The target is a bacterial protein annotated as pancreas/duodenum homeobox protein 1.

Target sequence: MTSTNDPLASLFSSQTCATLLPPSRADELFEAMFGDAEDGAYDLAIEYIDTHGSTLRFDILLTERPGHCLACNLTYGLPQVFSRHPVLDIAGLVDKIDAILGQRGTVGGWLLGSTSQRSRSLHVIPLTIDYQPTAAL

Starting binder sequence: GNSSRRLIRLLARLLEKTRKDLRAIRRAIREAKASGDPEKYRRLQEAFDVIQMLIVDIIELIAEEERRARRRRRQ

Computed backbone of the complex, before any changes:
């Protein structure tokens, strides 16, 4: 949940996040992994959470498609698959975040955390990014 | 050259076969979940992880071989 006191909250709006991880990316992922986008069990989106210390926090949202089984496609290894997947290109996504930040600061390393269940139809993979604001030191 | 195209075709066939295995495991996971067999569900999830990573490996191998073929044509 984005705090009202977070200076980056308006920068990483839902519209901006949709440019970082467009709805079409899920179909591209499933075409690559299954050979058919119609086999996909979930949609993908990304959401800005907050800036906590020297860390930017985002959530990658996996939302169950009607008639599919999200739980049948979620494994403990999915963050590792996502981290390497050329279609998702998390490193490129982080580069776009850096470009959006501009002179406000620089990004460093990043990590996908463990999948968590927010609901039966919504699972989350956290993305944390090292962040150094320009004005800090 | 011809050896690069042949390797790419072999990897593409392997990719398609591996996709079929991934779909079969997914079906089995759904069945295990429906039957309430948590140990089978867990074992199948482990298999799913392995196959997903293999698919990523094959995709990367195809991309690498395509890059090598392009470099050789420039020489």
């Amino acid at each position: 949940m984005t705090s009202t006191n977070d200076p980056l909250a308006s920068l990483f709006s839902s519209q901006t996040c949709a440019t970082l991880l467009p709805p079409s990316r899920a179909d591209e992922l499933f075409e690559a992994m299954f050979g058919d986008a119609e086999d996909g069990a979930y949609d993908l989106a990304i959401e800005y959470i907050d800036t906590h210390g020297s860390t930017l926090r985002f959530d990658i949202l996996l939302t169950e498609r009607p008639g599919h089984c999200l739980a049948c496609n979620l494994t403990y290894g999915l963050p590792q698959v996502f981290s390497r997947h050329p279609v998702l290109d998390i490193a490129g996504l982080v580069d776009k975040i850096d470009a959006i930040l501009g002179q406000r600061g620089t990004v460093g390393g990043w990590l996908l955390g463990s999948t968590s269940q927010r609901s039966r139809s919504l699972h989350v993979i956290p993305l944390t990014i090292d962040y150094q604001p320009t004005a800090a030191l | 050259g011809n050896s690069s195209r042949r390797l790419i075709r072999l990897l593409a066939r392997l990719l398609e076969k591996t996709r079929k295995d991934l779909r079969a495991i997914r079906r089995a996971i759904r069945e295990a979940k429906a039957s309430g067999d948590p140990e089978k569900y867990r074992r199948l999830q482990e298999a799913f992880d392995v196959i997903q990573m293999l698919i990523v490996d094959i995709i990367e191998l195809i991309a690498e071989e395509e890059r090598r073929a392009r470099r050789r044509r420039r020489q």

The structures and binding effects described here are plausible estimates from structure prediction, and none has been measured.

Q: Binder Arg19, in helix 1, hydrogen-bonds to the backbone of target Glu31 and Ala32 and lies against Met33, Phe34 and Gly35. Met53, in helix 2, touches target Val81 and Arg84. What does R19I/M53T do?

A: It is predicted to diminish binding sharply, leaving no reliable pose. Isoleucine cannot make arginine's side-chain hydrogen bonds, and both new residues are β-branched, which helices tolerate poorly. Either replacement could be responsible.

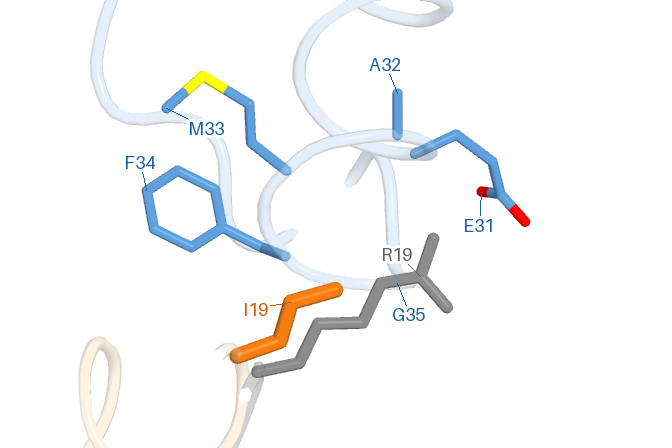
R19I beside target Glu31 to Gly35, with the old side chain gray, the new one orange and target residues blue. Throughout, dashed lines are the polar contacts of just the one model drawn; a bond that most other predictions lack is treated as absent in the text.

Q: Binder Asp49, in helix 2, hydrogen-bonds to target Thr75 and the Gly77 backbone. How does D49N fare?

A: The modelled interface is about as good as before, so the parent sequence stays. Asn49 gives up those bonds and rests against target Leu74 and Gly77, while binder Gln45 also reaches Leu74. The negative charge seems dispensable.

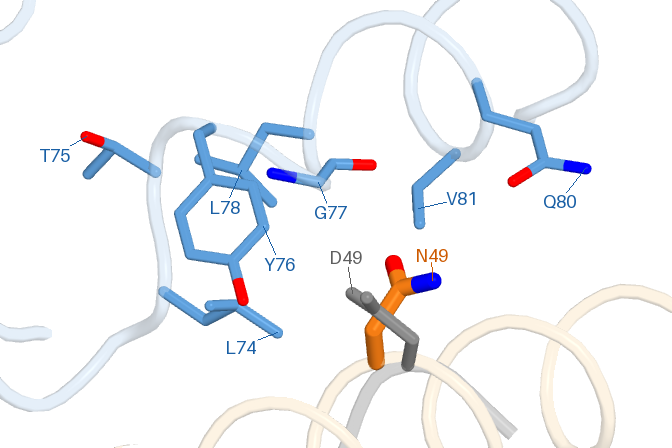
D49N with target Leu74 to Leu78, Gln80 and Val81.

Q: Binder Lys33, in helix 1, only grazes target Cys69, Ala71 and Cys72. What happens with K33Y?

A: The modelled interface deteriorates, and the mutant is dropped. Tyr33 does settle against target Ala71 and Cys72, so the contacts do not explain the decline. Lysine's charge or helix-forming tendency may matter more than extra packing.

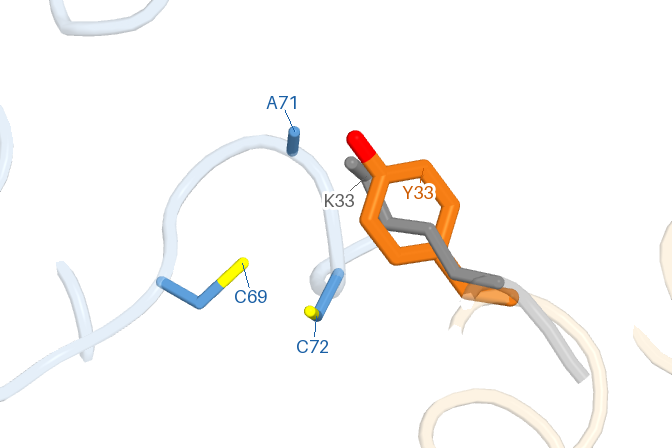
K33Y near target Cys69, Ala71 and Cys72.

Q: Binder Arg19 lies along target Glu31 to Gly35, and Met53 against target Val81 and Arg84. What comes of R19Q/M53N?

A: This pair is predicted to boost binding and becomes the parent sequence. Gln19 keeps the hydrogen bond to the target's Ala32 backbone and the contact with Met33 and Phe34. Asn53 hydrogen-bonds to target Gln80 and Arg84, and binder Leu22 now reaches Met33. Neutral amides plausibly suit these polar partners, though the credit cannot be divided between the replacements.

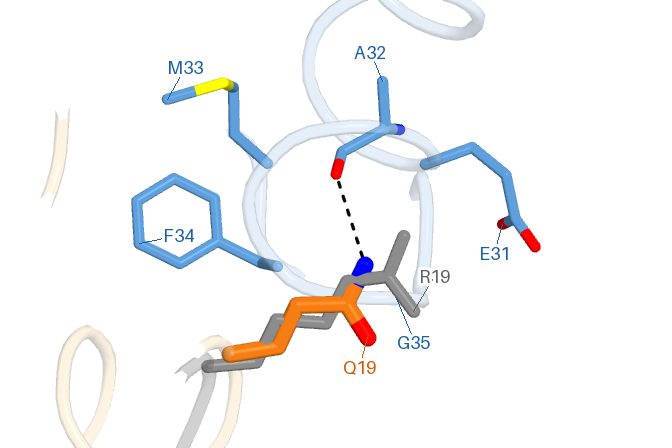
R19Q alongside target Glu31 to Gly35.

Q: Binder Gln19 bonds to the target's Ala32 backbone and touches Met33 and Phe34. What is the effect of Q19E?

A: Predicted binding diminishes drastically, and no dependable pose emerges. Glutamate has nearly glutamine's shape but cannot donate a hydrogen bond to a backbone carbonyl. It also brings negative charge near target Glu31, which probably compounds the loss.

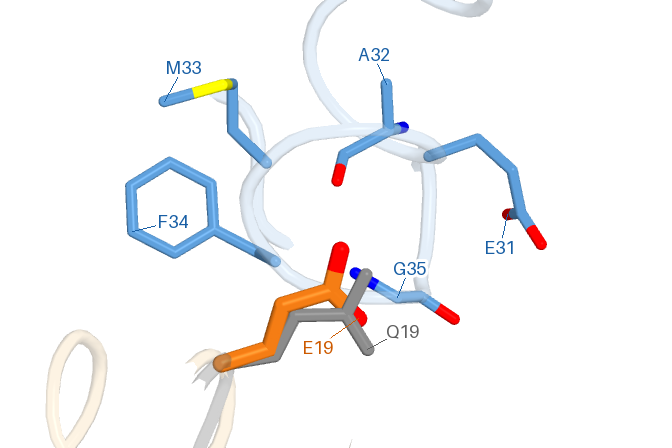
Q19E laid onto the parent's pose, with target Glu31 to Gly35.

Q: Binder Arg30, in helix 1, leans on target Cys72. How does R30K compare?

A: Predicted binding is essentially unchanged, and the parent sequence is retained. Lys30 touches the same cysteine, suggesting that either long, basic side chain can supply this contact.

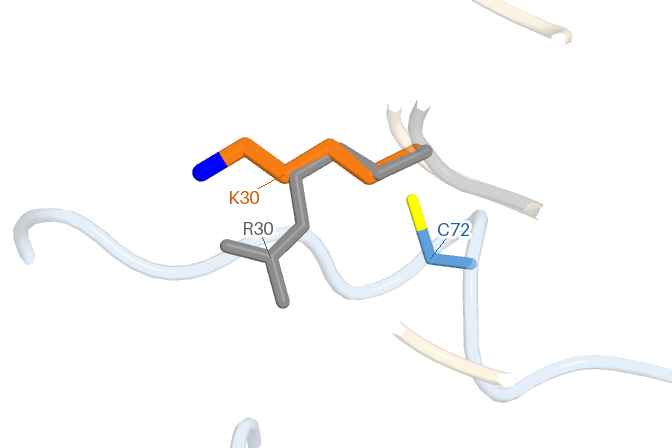
R30K next to target Cys72.

Q: Binder Arg23, in helix 1, presses on target Phe34 and hydrogen-bonds to its backbone. Ile55, in helix 2, contacts target Met33. What follows from R23E/I55L?

A: The modelled interface deteriorates severely, with no trustworthy pose. Glutamate removes a hydrogen-bond donor and puts an acid near target Asp39. That looks more disruptive than exchanging isoleucine for leucine, but neither replacement is tried alone.

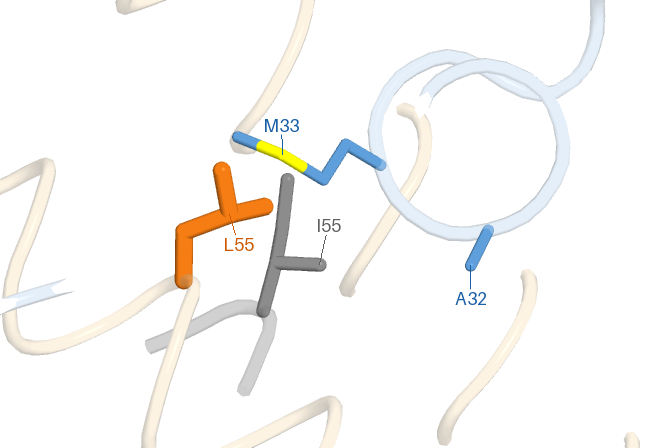
I55L with target Ala32 and Met33.

Q: Binder Lys33 sits at the fringe of target Cys69, Ala71 and Cys72. What about K33E?

A: It is predicted to diminish binding and is set aside. Glu33 hardly meets the target, but contacts shift elsewhere: binder Gln45 and Phe48 leave target Thr75, and Gln45 loses its bond to the Leu74 backbone, despite some new packing on Leu74 and Pro86. Since tyrosine also does worse here, lysine may help indirectly, perhaps through its charge.

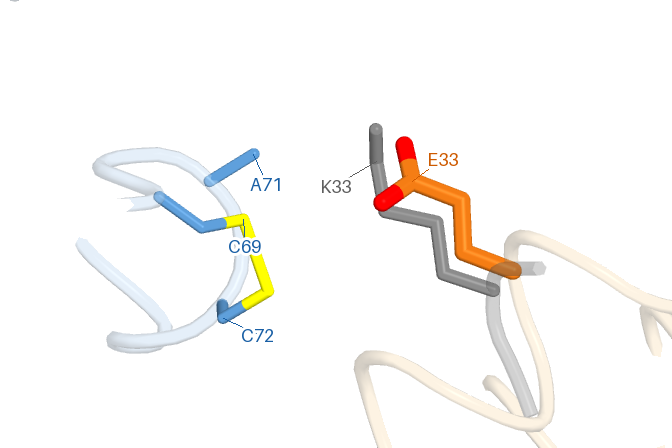
K33E near target Cys69, Ala71 and Cys72.

Q: Binder Gln19 bonds to the target's Ala32 backbone. Arg26, also in helix 1, touches target Phe34, forms a salt bridge with Asp39, and hydrogen-bonds to Asn73 and the Asp39 backbone. How does Q19H/R26H perform?

A: The modelled interface deteriorates, so the parent sequence stands. His19 keeps the Ala32 bond and touches more of the target. His26 holds target Phe34 and Asn73 but loses Asp39, and binder Phe48 leaves target Thr75. A short, stiff ring at 26 may be unable to span the site, although His19 could share the blame.

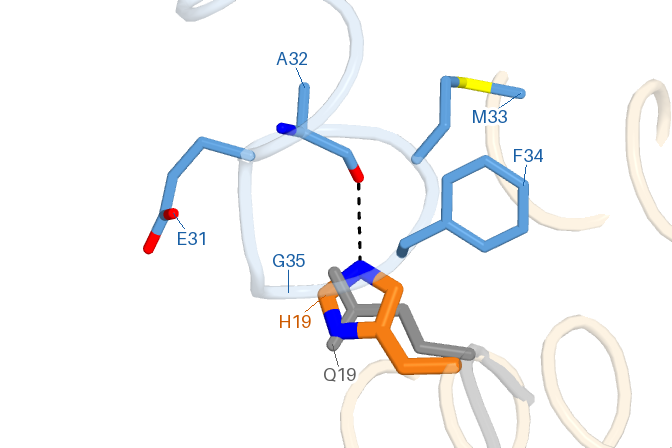
Q19H beside target Glu31 to Gly35.

Q: Binder Asp49 bonds to target Thr75 and the Gly77 backbone, while Glu60, further along helix 2, forms a salt bridge with target Arg84. What does D49E/E60Q change?

A: Predicted binding stays about level, and the pair is not adopted. Glu49 keeps the Gly77 bond but loses the one to Thr75. Gln60 hydrogen-bonds to Arg84 and touches target Pro86, while binder Asn53 loses its bond to target Gln80. The gains and losses may simply cancel.

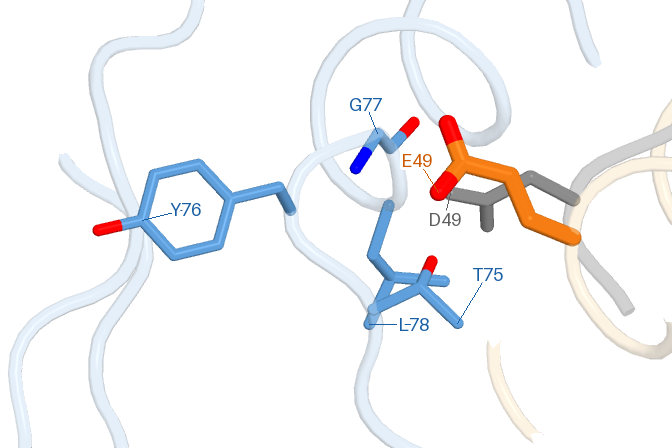
D49E with target Thr75 to Leu78.

Q: Binder Phe48, in helix 2, sits against target Phe34 and Thr75. What is the result of F48L?

A: The replacement is predicted to diminish binding and is discarded. Leu48 touches target Asn73 and Thr75 but no longer Phe34, and neighbouring binder residues lose packing on Thr75 and Gly77. The larger aromatic ring probably bridges the two target segments better.

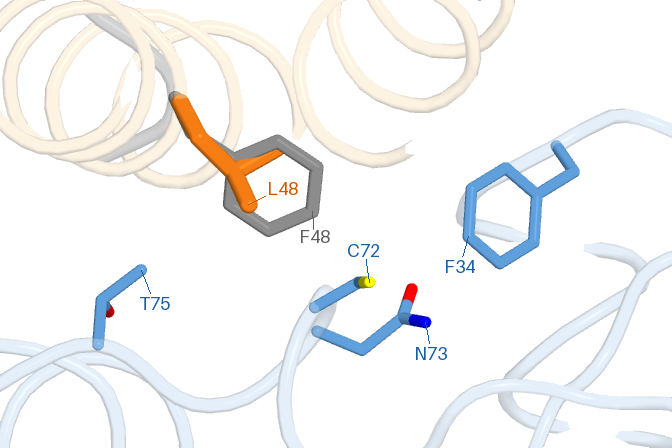
F48L among target Phe34, Cys72, Asn73 and Thr75.

Q: Binder Gln52, in helix 2, contacts target Met33 and Val81. How does Q52V turn out?

A: The modelled interface deteriorates, leaving the parent sequence in place. Val52 touches the same partners, but binder Val56 loses target Met33. Even beside hydrophobic residues, a short, branched side chain may fit less well than a long, flexible one.

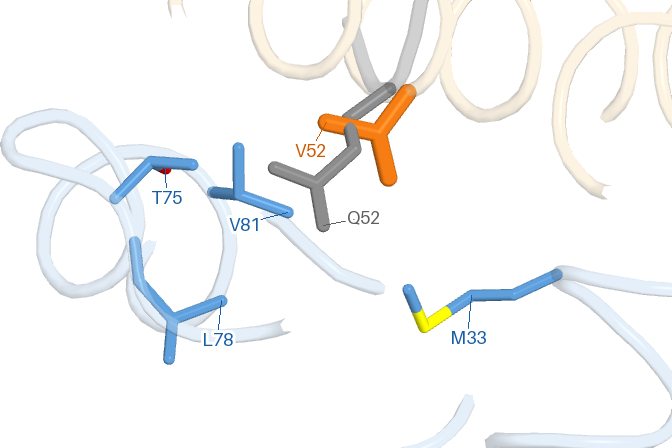
Q52V with target Met33, Thr75, Leu78 and Val81.

Q: In helix 1, binder Leu22 nestles against target Met33 and Phe34, and Arg23 bonds to the Phe34 backbone. What happens with L22M/R23Y?

A: Predicted binding diminishes steeply, and the mutant has no convincing pose. Methionine remains hydrophobic, whereas tyrosine is unlikely to reproduce arginine's charge and bonding geometry. Position 23 is therefore the likelier cause, though it is not isolated.

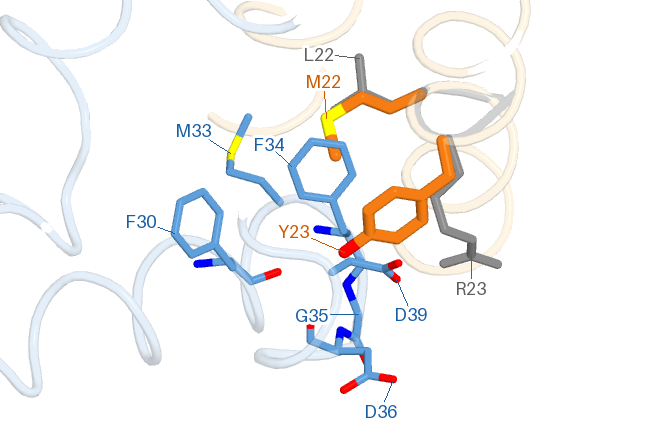
L22M/R23Y laid onto the parent's pose, with target Phe30, Met33 to Asp36 and Asp39.

Q: Binder Arg23 holds the target's Phe34 backbone, and Val56, in helix 2, touches target Met33, Arg84 and His85. What does R23M/V56H do?

A: The modelled interface deteriorates greatly, and the binder adopts a different pose. Met23 lies against target Phe34 and Leu74 without a hydrogen bond, and His56 only brushes target Cys69 and Ala71. Losing the bond at 23, crowding the site at 56, or both could explain the move.

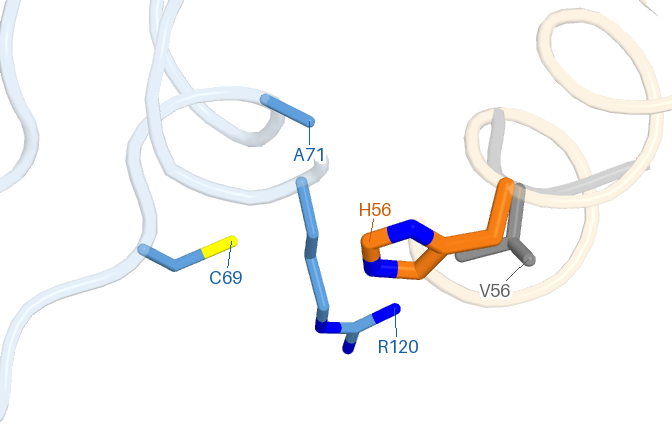
V56H with the parent binder laid onto the mutant's pose, showing target Cys69, Ala71 and Arg120.

Q: Binder Leu15, in helix 1, scarcely reaches target Ala32, while Arg26 engages target Phe34, Asp39 and Asn73. How does L15E/R26H fare?

A: It is predicted to diminish binding substantially and is not kept. Glu15 remains peripheral. His26 again loses target Asp39, binder Phe48 leaves target Thr75, and Asp49 leaves target Gly77. Both His26 mutants do worse, which casts suspicion on histidine, but a new acid near target Glu31 may add to this larger drop.

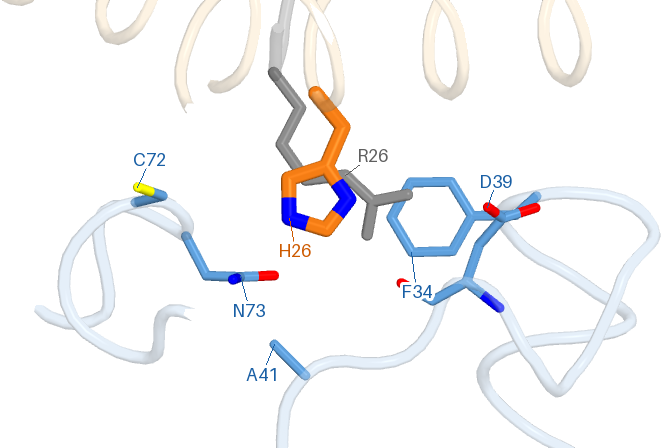
R26H with target Phe34, Asp39, Ala41, Cys72 and Asn73.

Q: Binder Arg26 touches target Phe34, pairs with the charge of Asp39, and bonds to Asn73 and the Asp39 backbone. What comes of R26Q?

A: The modelled interface improves, and this mutant becomes the parent sequence. Gln26 gives up the salt bridge but keeps the Phe34 contact and the bonds to Asn73 and the Asp39 backbone. Binder Arg23 now touches target Asp39 and Arg30 bonds to the target's Gly67 backbone, although Gln45 loses its Leu74 bond. Linking Asn73 with the Asp39 backbone, which histidine fails to do, seems to matter more than charge.

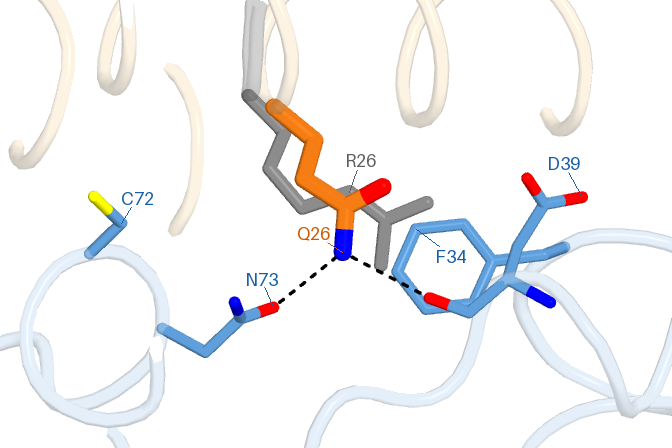
R26Q among target Phe34, Asp39, Cys72 and Asn73.

Q: Binder Leu22 rests on target Met33 and Phe34, while Arg23 bonds to the Phe34 backbone and touches Asp39. What is the effect of L22E/R23Q?

A: Predicted binding diminishes heavily, with no credible pose, so the parent sequence remains. Glutamate places a charge against hydrophobic residues, and glutamine shortens the reach at 23 and removes its positive charge. Either could undo the fit around target Phe34.

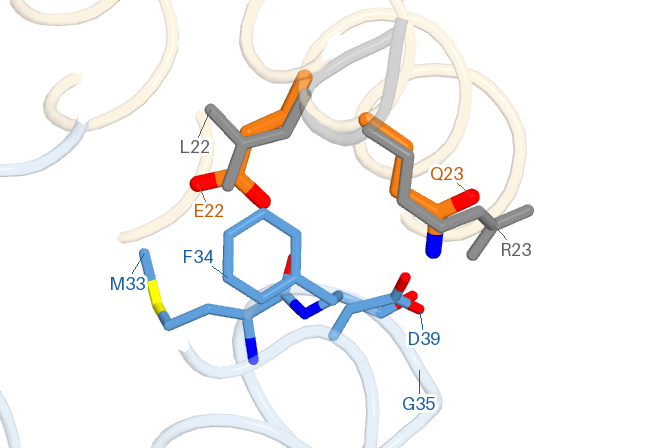
L22E/R23Q laid onto the parent's pose, with target Met33 to Gly35 and Asp39.

The best design carries R19Q/R26Q/M53N. Its modelled interface is confidently placed and greatly improved over the start.

Final binder sequence: GNSSRRLIRLLARLLEKTQKDLRAIQRAIREAKASGDPEKYRRLQEAFDVIQNLIVDIIELIAEEERRARRRRRQ

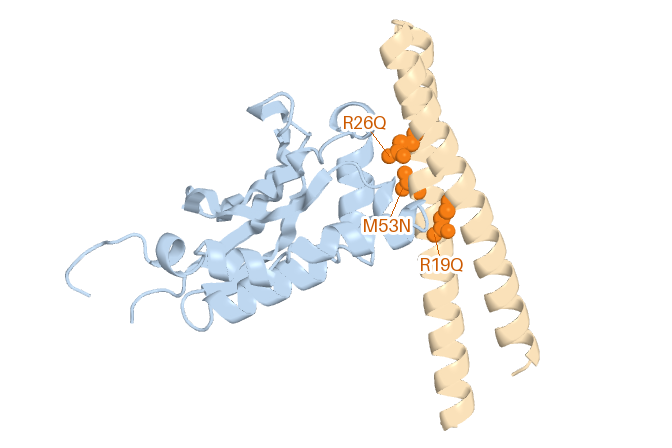
The whole final complex, with the target pale blue, the binder pale orange and the side chains that differ from the start as orange spheres.

The predictions favor a binder that covers target Met33 and Phe34 with hydrophobic side chains and hydrogen-bonds to the backbone around them. Binder Leu22, Phe48, Ile55 and Val56 provide the cover, with an aromatic ring preferred to leucine at 48 and glutamine to valine at 52. Binder position 19 appears to need a hydrogen-bond donor, and glutamine at 26 links target Asp39 and Asn73. Arg23 is best kept: every mutant lacking it does far worse, although each carries a second replacement.

On helix 2, the predictions favor polar partners for target Gln80 and Arg84, supplied by binder Asn53, Asp57 and Glu60. Binder positions 30, 49 and 60 appear to tolerate conservative changes, while Lys33 is worth retaining despite its slight contact. The choices to avoid are glutamate at 19 and tyrosine or glutamate at 33, and, on evidence from paired replacements only, histidine at 26 or 56 and acids at 15, 22 or 23.